Student: What chemical problem does this Mutator family transposase, from the Terrabacteria group, pose for a binder?

Tutor: The site mixes strands, whose backbones need hydrogen-bond partners, with greasy side chains bordered by charges. Every structure and outcome here is a model's prediction, untested by experiment.

Student: The target is: MAFVIAIGVTDTGEREVLGFDIGTSEDGEFWTEFLRGLKERGLRGVRLVISDAHLGLRQAISEVLTGAAWQRCKVHTLRNVLSQVPKKQQPMVAAIIRTIFAQPTQEAAREQLRRVVEELRSKFPKAMQILEAAEEDVLAFMALPGEHWRQICSTNPLERLNREMRRRMDVVGIFPNRESVLRLMGSILQEQHEEWMVSRRYFSLESMAKLKPDQTLLASASVLQK

Our first template, an 86-residue minibinder, is: MSELERVLRLLLERKRRGASSRVGVRLLLLAFRVYLREVREAAREGGPGAAEEASERNIELMRRYTRRLEIRPDPVIIVINTIEYN

In silico complex, binder last:
Amino acid sequence: MAFVIAIGVTDTGEREVLGFDIGTSEDGEFWTEFLRGLKERGLRGVRLVISDAHLGLRQAISEVLTGAAWQRCKVHTLRNVLSQVPKKQQPMVAAIIRTIFAQPTQEAAREQLRRVVEELRSKFPKAMQILEAAEEDVLAFMALPGEHWRQICSTNPLERLNREMRRRMDVVGIFPNRESVLRLMGSILQEQHEEWMVSRRYFSLESMAKLKPDQTLLASASVLQK
Amino acid sequence: MSELERVLRLLLERKRRGASSRVGVRLLLLAFRVYLREVREAAREGGPGAAEEASERNIELMRRYTRRLEIRPDPVIIVINTIEYN
């Protein structure tokens, strides 16, 4: 079972929570119904979907979000490539691979990737096989306007929010059952709720002229966005 | 009306009035806190079976209200985050 959150990012970089659901991440029908539900609510113009690798999800994106590309995480891809390079040479190979992402256009990045593969294939054949196979999925973000690339390609604020939420859920380690997960989440979230109540009293003393009723909530949420 | 439903109505109302993404995230986190608090209260009052029923009810409230949020502006990118549990 999985708890699923969809977060949208506009062309100005604003983030929105699009929806939640609970389902089986191995079930392609779950993913198809989830994405179709978003379209019924007005979802349009999706260019890129960033996610963990789920076969059913990749198939559902192709079927439901026509024209959207799946973005493979750049950081994990680089890590996979370097895992096939001796440690002594990893800094050099990483520097060469970084030149791919420094290109001004997607076409130039594809050309640079192919040059890098040609240059390094004889010395690092397995590493270059991984890099070559990832060309489409790791460069998908470059089909979007360049002013957004910083927000969507690396450990950007969107990825930081997802890591922060995952980190809080992973602190317990193994989640053997739903009740254990709910108790842990309840404890963490109750602690945040108590902090919010304390902050609200403090702001109420200061807010007689200036603060909106929801400013205490903004303080709590900003911790998760950092 | 439950506290969870009140929070979800506030989320819907604020988003309809154009609330920022930061405000939306805060209200979402508050909704998760209230969700779990109500489940824990049900467990204290009626044991594990009552907790299970409260959890199912609260998930359905979350689904119902998020389905009422129109998607605006049109997102260019979607991030889908999955959290596994047993």

Is swapping binder arginine 26 to leucine, leucine 36 to phenylalanine and leucine 69 to threonine a gain in affinity?

Tutor: No, predicted affinity drops. In the template, Leu36 rests on target Leu182 and Leu69 hydrogen-bonds to target Arg41's backbone, while Arg26 lacks a steady partner. The variant has no reliable placement, so the cause is unclear.

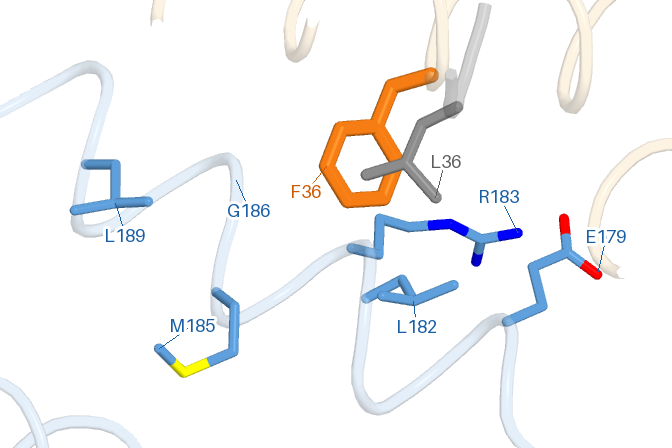
Leucine 36 to phenylalanine near target Leu182, with the old side chain gray, the new orange and target residues blue. Dashes in these pictures mark polar contacts in a single prediction; the description keeps to bonds found in a majority of the models.

Student: With leucine 28 to valine, arginine 63 to proline and isoleucine 78 to leucine, is the binder stronger or weaker?

Tutor: Neither; it is predicted to be comparable. The binder shifts, losing Arg63's salt bridge to target Asp21, and position 28 leaves target Val17 and Phe20. Leu78 keeps the strand pairing, and a new bridge from Arg14 to target Glu191 may compensate.

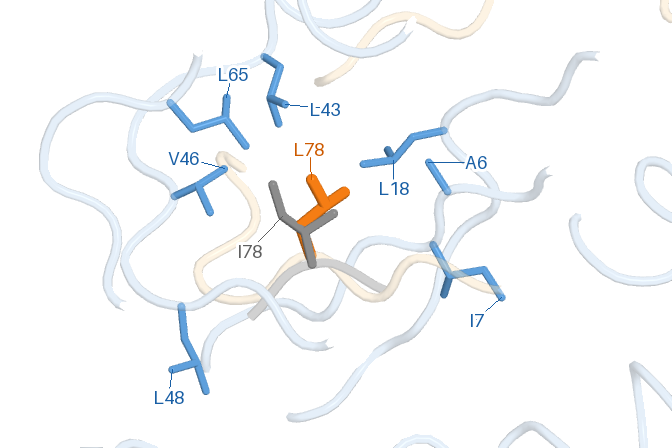
Isoleucine 78 to leucine near target Leu18, Leu43 and Val46.

Student: Which way does binding move with leucine 28 to glutamine?

Tutor: Downward, in the prediction. Leu28, in the second helix, covers target Val17 and Phe20, and the variant finds no dependable pose. A polar amide probably suits that oily patch poorly.

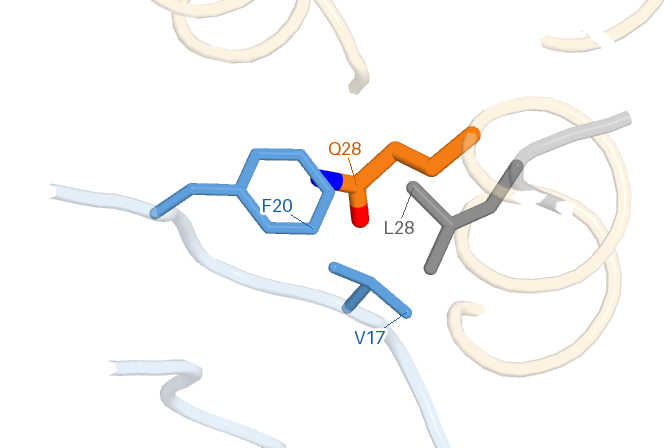
Leucine 28 to glutamine, overlaid on the earlier pose, beside target Val17 and Phe20.

Student: Would arginine 22 to glutamate hurt binding?

Tutor: No, it should help greatly, and this becomes the template. Arg22 has no steady partner and Glu22 only grazes target Trp196, which explains little. But the binder repositions, leaving target Leu182 and laying first-helix Leu8 and Leu11 on target Phe20, and Leu10 on target Met185. That packing may supply the gain.

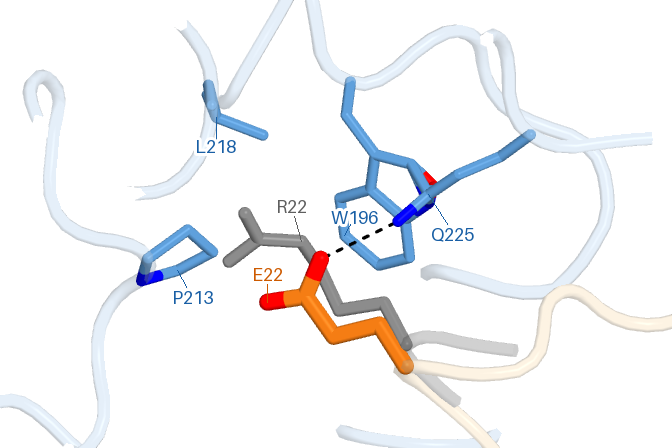
Arginine 22 to glutamate near target Trp196, with the old binder overlaid on the new pose.

Student: Does arginine 26 to glutamate raise affinity?

Tutor: No, predicted affinity is about unchanged. Position 26 trades target Leu161 and a salt bridge with target Glu191 for contact with target Trp196. Binder Glu22 gains a bridge to target Arg15, perhaps offsetting the loss.

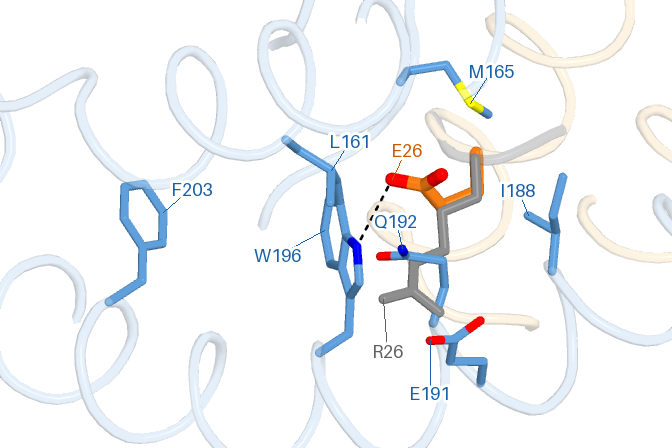
Arginine 26 to glutamate near target Leu161, Glu191 and Trp196.

Student: Stronger or weaker with serine 21 to alanine, arginine 33 to glutamine and isoleucine 77 to tyrosine?

Tutor: Much stronger, as modelled, so all three enter the template. Positions 21 and 33 keep their partners. On the binder's strand, Tyr77 gives up target Ile50 but reaches target Leu144 and His148, hydrogen-bonding to the histidine. A ring with a hydroxyl plausibly suits this partly polar spot, though no swap is isolated.

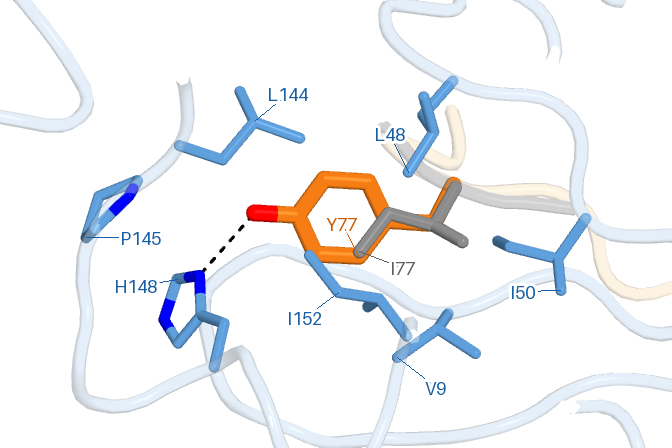
Isoleucine 77 to tyrosine near target Leu144, His148 and Ile152.

Student: What direction does binding take with arginine 37 to methionine?

Tutor: No clear change is predicted. Arg37 hydrogen-bonds to target Phe175's backbone, whereas methionine just brushes target Asn177 and Arg178. That bond seems dispensable.

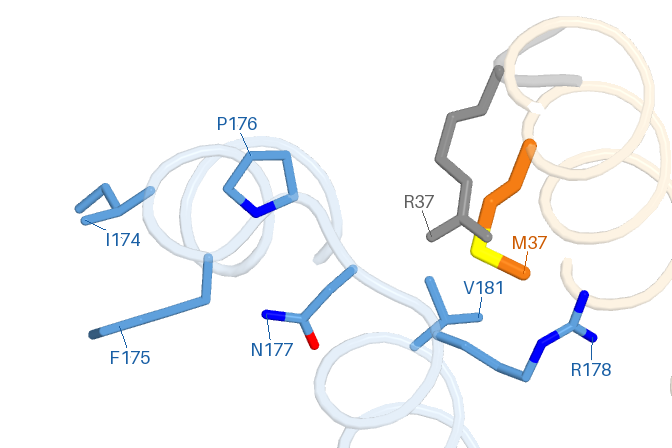
Arginine 37 to methionine near target Phe175, Asn177 and Arg178.

Student: Would leucine 27 to phenylalanine weaken the grip?

Tutor: No, likely no real effect. Leu27 touches target Ile188, and the ring adds target Met185 and Leu189. There appears to be room, but no reward for filling it.

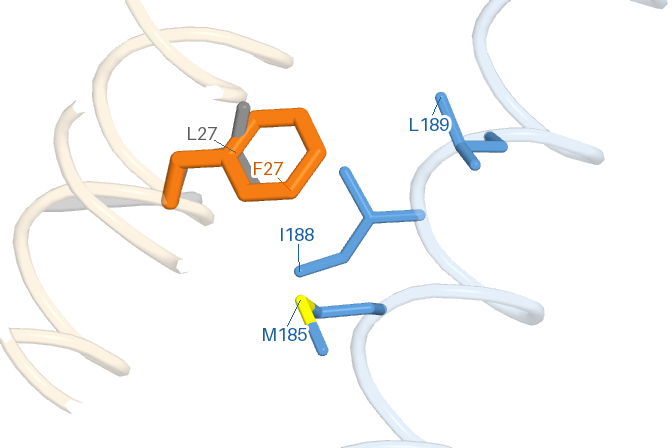
Leucine 27 to phenylalanine near target Met185, Ile188 and Leu189.

Student: Is isoleucine 78 to methionine an affinity gain?

Tutor: No, computed affinity holds level. Methionine keeps the backbone bonds to target Leu48 and Ile50, still touches target Leu18 and Leu43, and adds target Leu38, among others. This pocket seems to accept several greasy shapes.

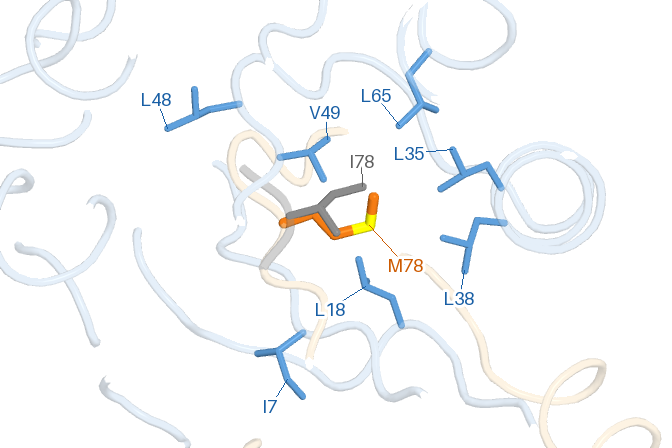
Isoleucine 78 to methionine near target Leu18, Leu38 and Val49.

Student: Would you call isoleucine 80 to alanine, threonine 82 to asparagine and glutamate 84 to asparagine stronger or weaker?

Tutor: Much weaker, by prediction. Along the strand, position 80 loses target Trp31 and Val49, position 82 loses target Trp31 and His54, and position 84 loses its hydrogen bond to target Ser25. Ala80 stays paired, suggesting that side chains matter alongside the backbone.

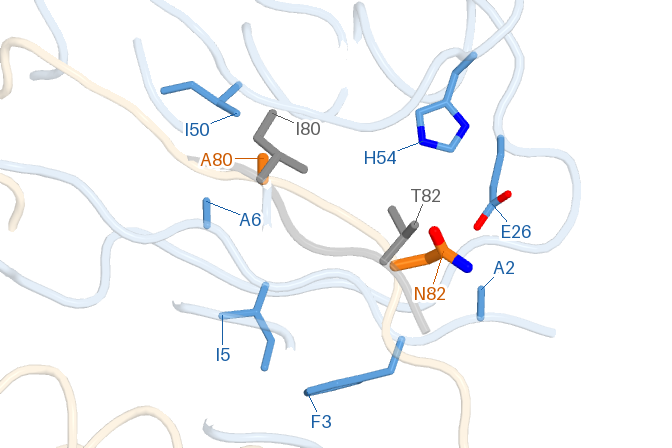
Isoleucine 80 to alanine and threonine 82 to asparagine near target Ala6, Glu26 and His54.

Student: Where does binding go with leucine 28 to methionine, leucine 29 to proline and leucine 30 to glycine?

Tutor: Sharply downward, the model says. Met28 and Pro29 retain the old partners, but Gly30 abandons target Phe175, Leu184, Met185 and Ile188. Proline and glycine also tend to destabilize helices, so both packing and folding may suffer.

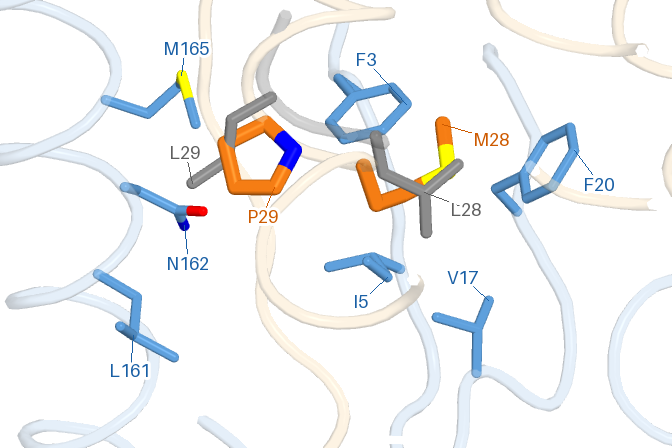
Leucine 28 to methionine and leucine 29 to proline near target Phe20, Leu161 and Met165.

Student: Would lysine 15 to arginine, isoleucine 71 to histidine and tyrosine 85 to arginine hurt?

Tutor: Yes, they're predicted to hurt. Binder Arg15 preserves the bridge to target Glu16, but His71, in the loop, loses target Leu18, Leu38 and Leu43, and Arg85 keeps only its backbone bond. Lost hydrophobic cover is a plausible cause.

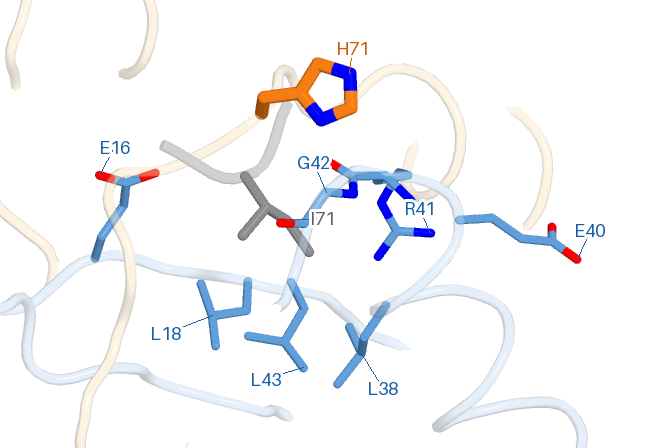
Isoleucine 71 to histidine near target Leu18, Arg41 and Leu43.

Student: Do lysine 15 to isoleucine, arginine 37 to lysine and tyrosine 85 to alanine improve affinity?

Tutor: No, predicted affinity stays similar. The bridge to target Glu16 and the hydrogen bond to target Phe175 vanish, while Ala85 still pairs with target Met1. Neither those two links nor the ring at 85 looks essential.

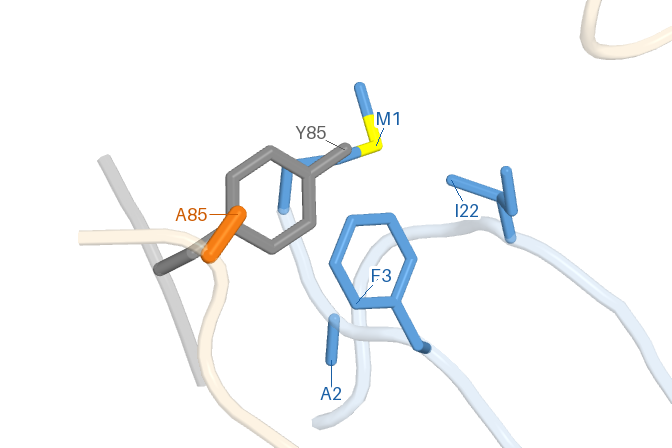
Tyrosine 85 to alanine near target Met1, Phe3 and Ile22.

Student: Stronger or weaker with phenylalanine 32 to glutamine?

Tutor: Weaker, in the model. Both side chains touch target Phe3, so the contacts alone don't explain it. An amide is probably a poorer partner for that ring than another ring.

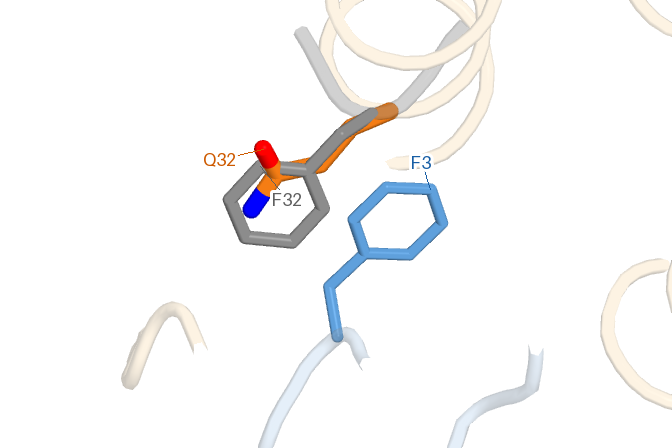
Phenylalanine 32 to glutamine beside target Phe3.

Student: Which direction for phenylalanine 32 to valine, tyrosine 65 to valine and tyrosine 77 to alanine?

Tutor: Predicted binding falls steeply. Val32 still meets target Phe3, and Val65 settles on target Phe20, which Tyr65 only skims. Ala77 keeps its backbone bond but loses target Leu144, His148 and Ile152. That fits an important role for Tyr77, though three rings disappear together.

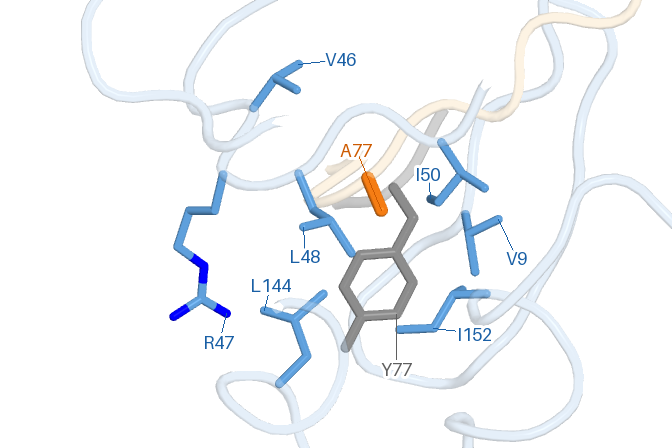
Tyrosine 77 to alanine near target Leu48, Leu144 and Ile152.

Student: Would leucine 28 to phenylalanine, leucine 29 to isoleucine and leucine 30 to phenylalanine harm binding?

Tutor: Yes, severe harm is expected. The binder shifts: position 28 loses target Phe3, position 29 leaves target Leu161 and Met165, and Phe30 has no steady partner. All remain hydrophobic, so shape is the likely problem.

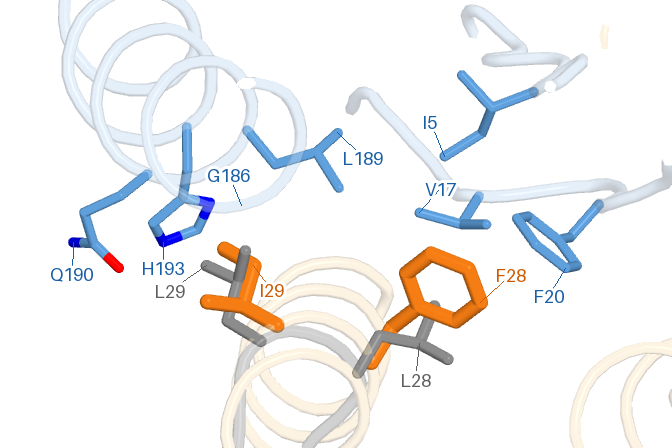
Leucine 28 to phenylalanine and leucine 29 to isoleucine near target Phe20 and Leu189, with the old binder overlaid on the new pose.

Student: Do lysine 15 to phenylalanine, alanine 19 to lysine and leucine 69 to glutamate bring an affinity gain?

Tutor: No, predicted affinity drops heavily. Phe15 cannot bridge to target Glu16, and the previously unpartnered position 19 only grazes target Gln192. Glu69 loses target Phe20 and the hydrogen bond to target Arg41. Since losing the bridge is tolerated in another variant, a charge replacing greasy Leu69 is the likelier suspect.

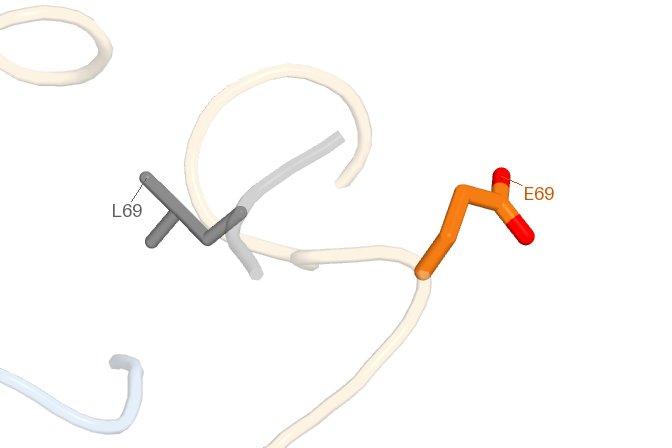
Leucine 69 to glutamate, with the old binder overlaid on the new pose and no target residue close enough to draw.

Student: Which design comes out best?

Tutor: The template carrying Ala21, Glu22, Gln33 and Tyr77, predicted to bind far better than the start: MSELERVLRLLLERKRRGASAEVGVRLLLLAFQVYLREVREAAREGGPGAAEEASERNIELMRRYTRRLEIRPDPVYIVINTIEYN

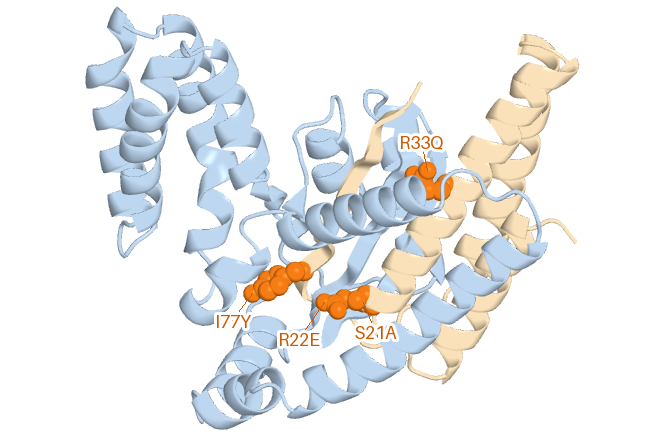
The final complex, with the target pale blue, the binder pale orange and changed side chains as orange spheres.

Student: So what does this target want?

Tutor: The predictions favor a binder strand, residues 76 to 85, paired with the target's strands, with tyrosine at 77 reaching target His148 and sizeable hydrophobics at 78 and 80. In the second helix they favor leucines at 28 to 30 and phenylalanine at 32, plus glutamate over arginine at 22, apparently for the pose it brings. Greasy loop residues at 69 and 71 cover target Phe20 and Leu43, respectively.

The charged contacts from binder positions 15, 26 and 37 look negotiable. Avoid polar swaps at 28 and 32. On the less certain evidence of grouped swaps, also avoid polar residues at 69 and 71, alanine at 77 or 80, and helix breakers or added rings at 28 to 30.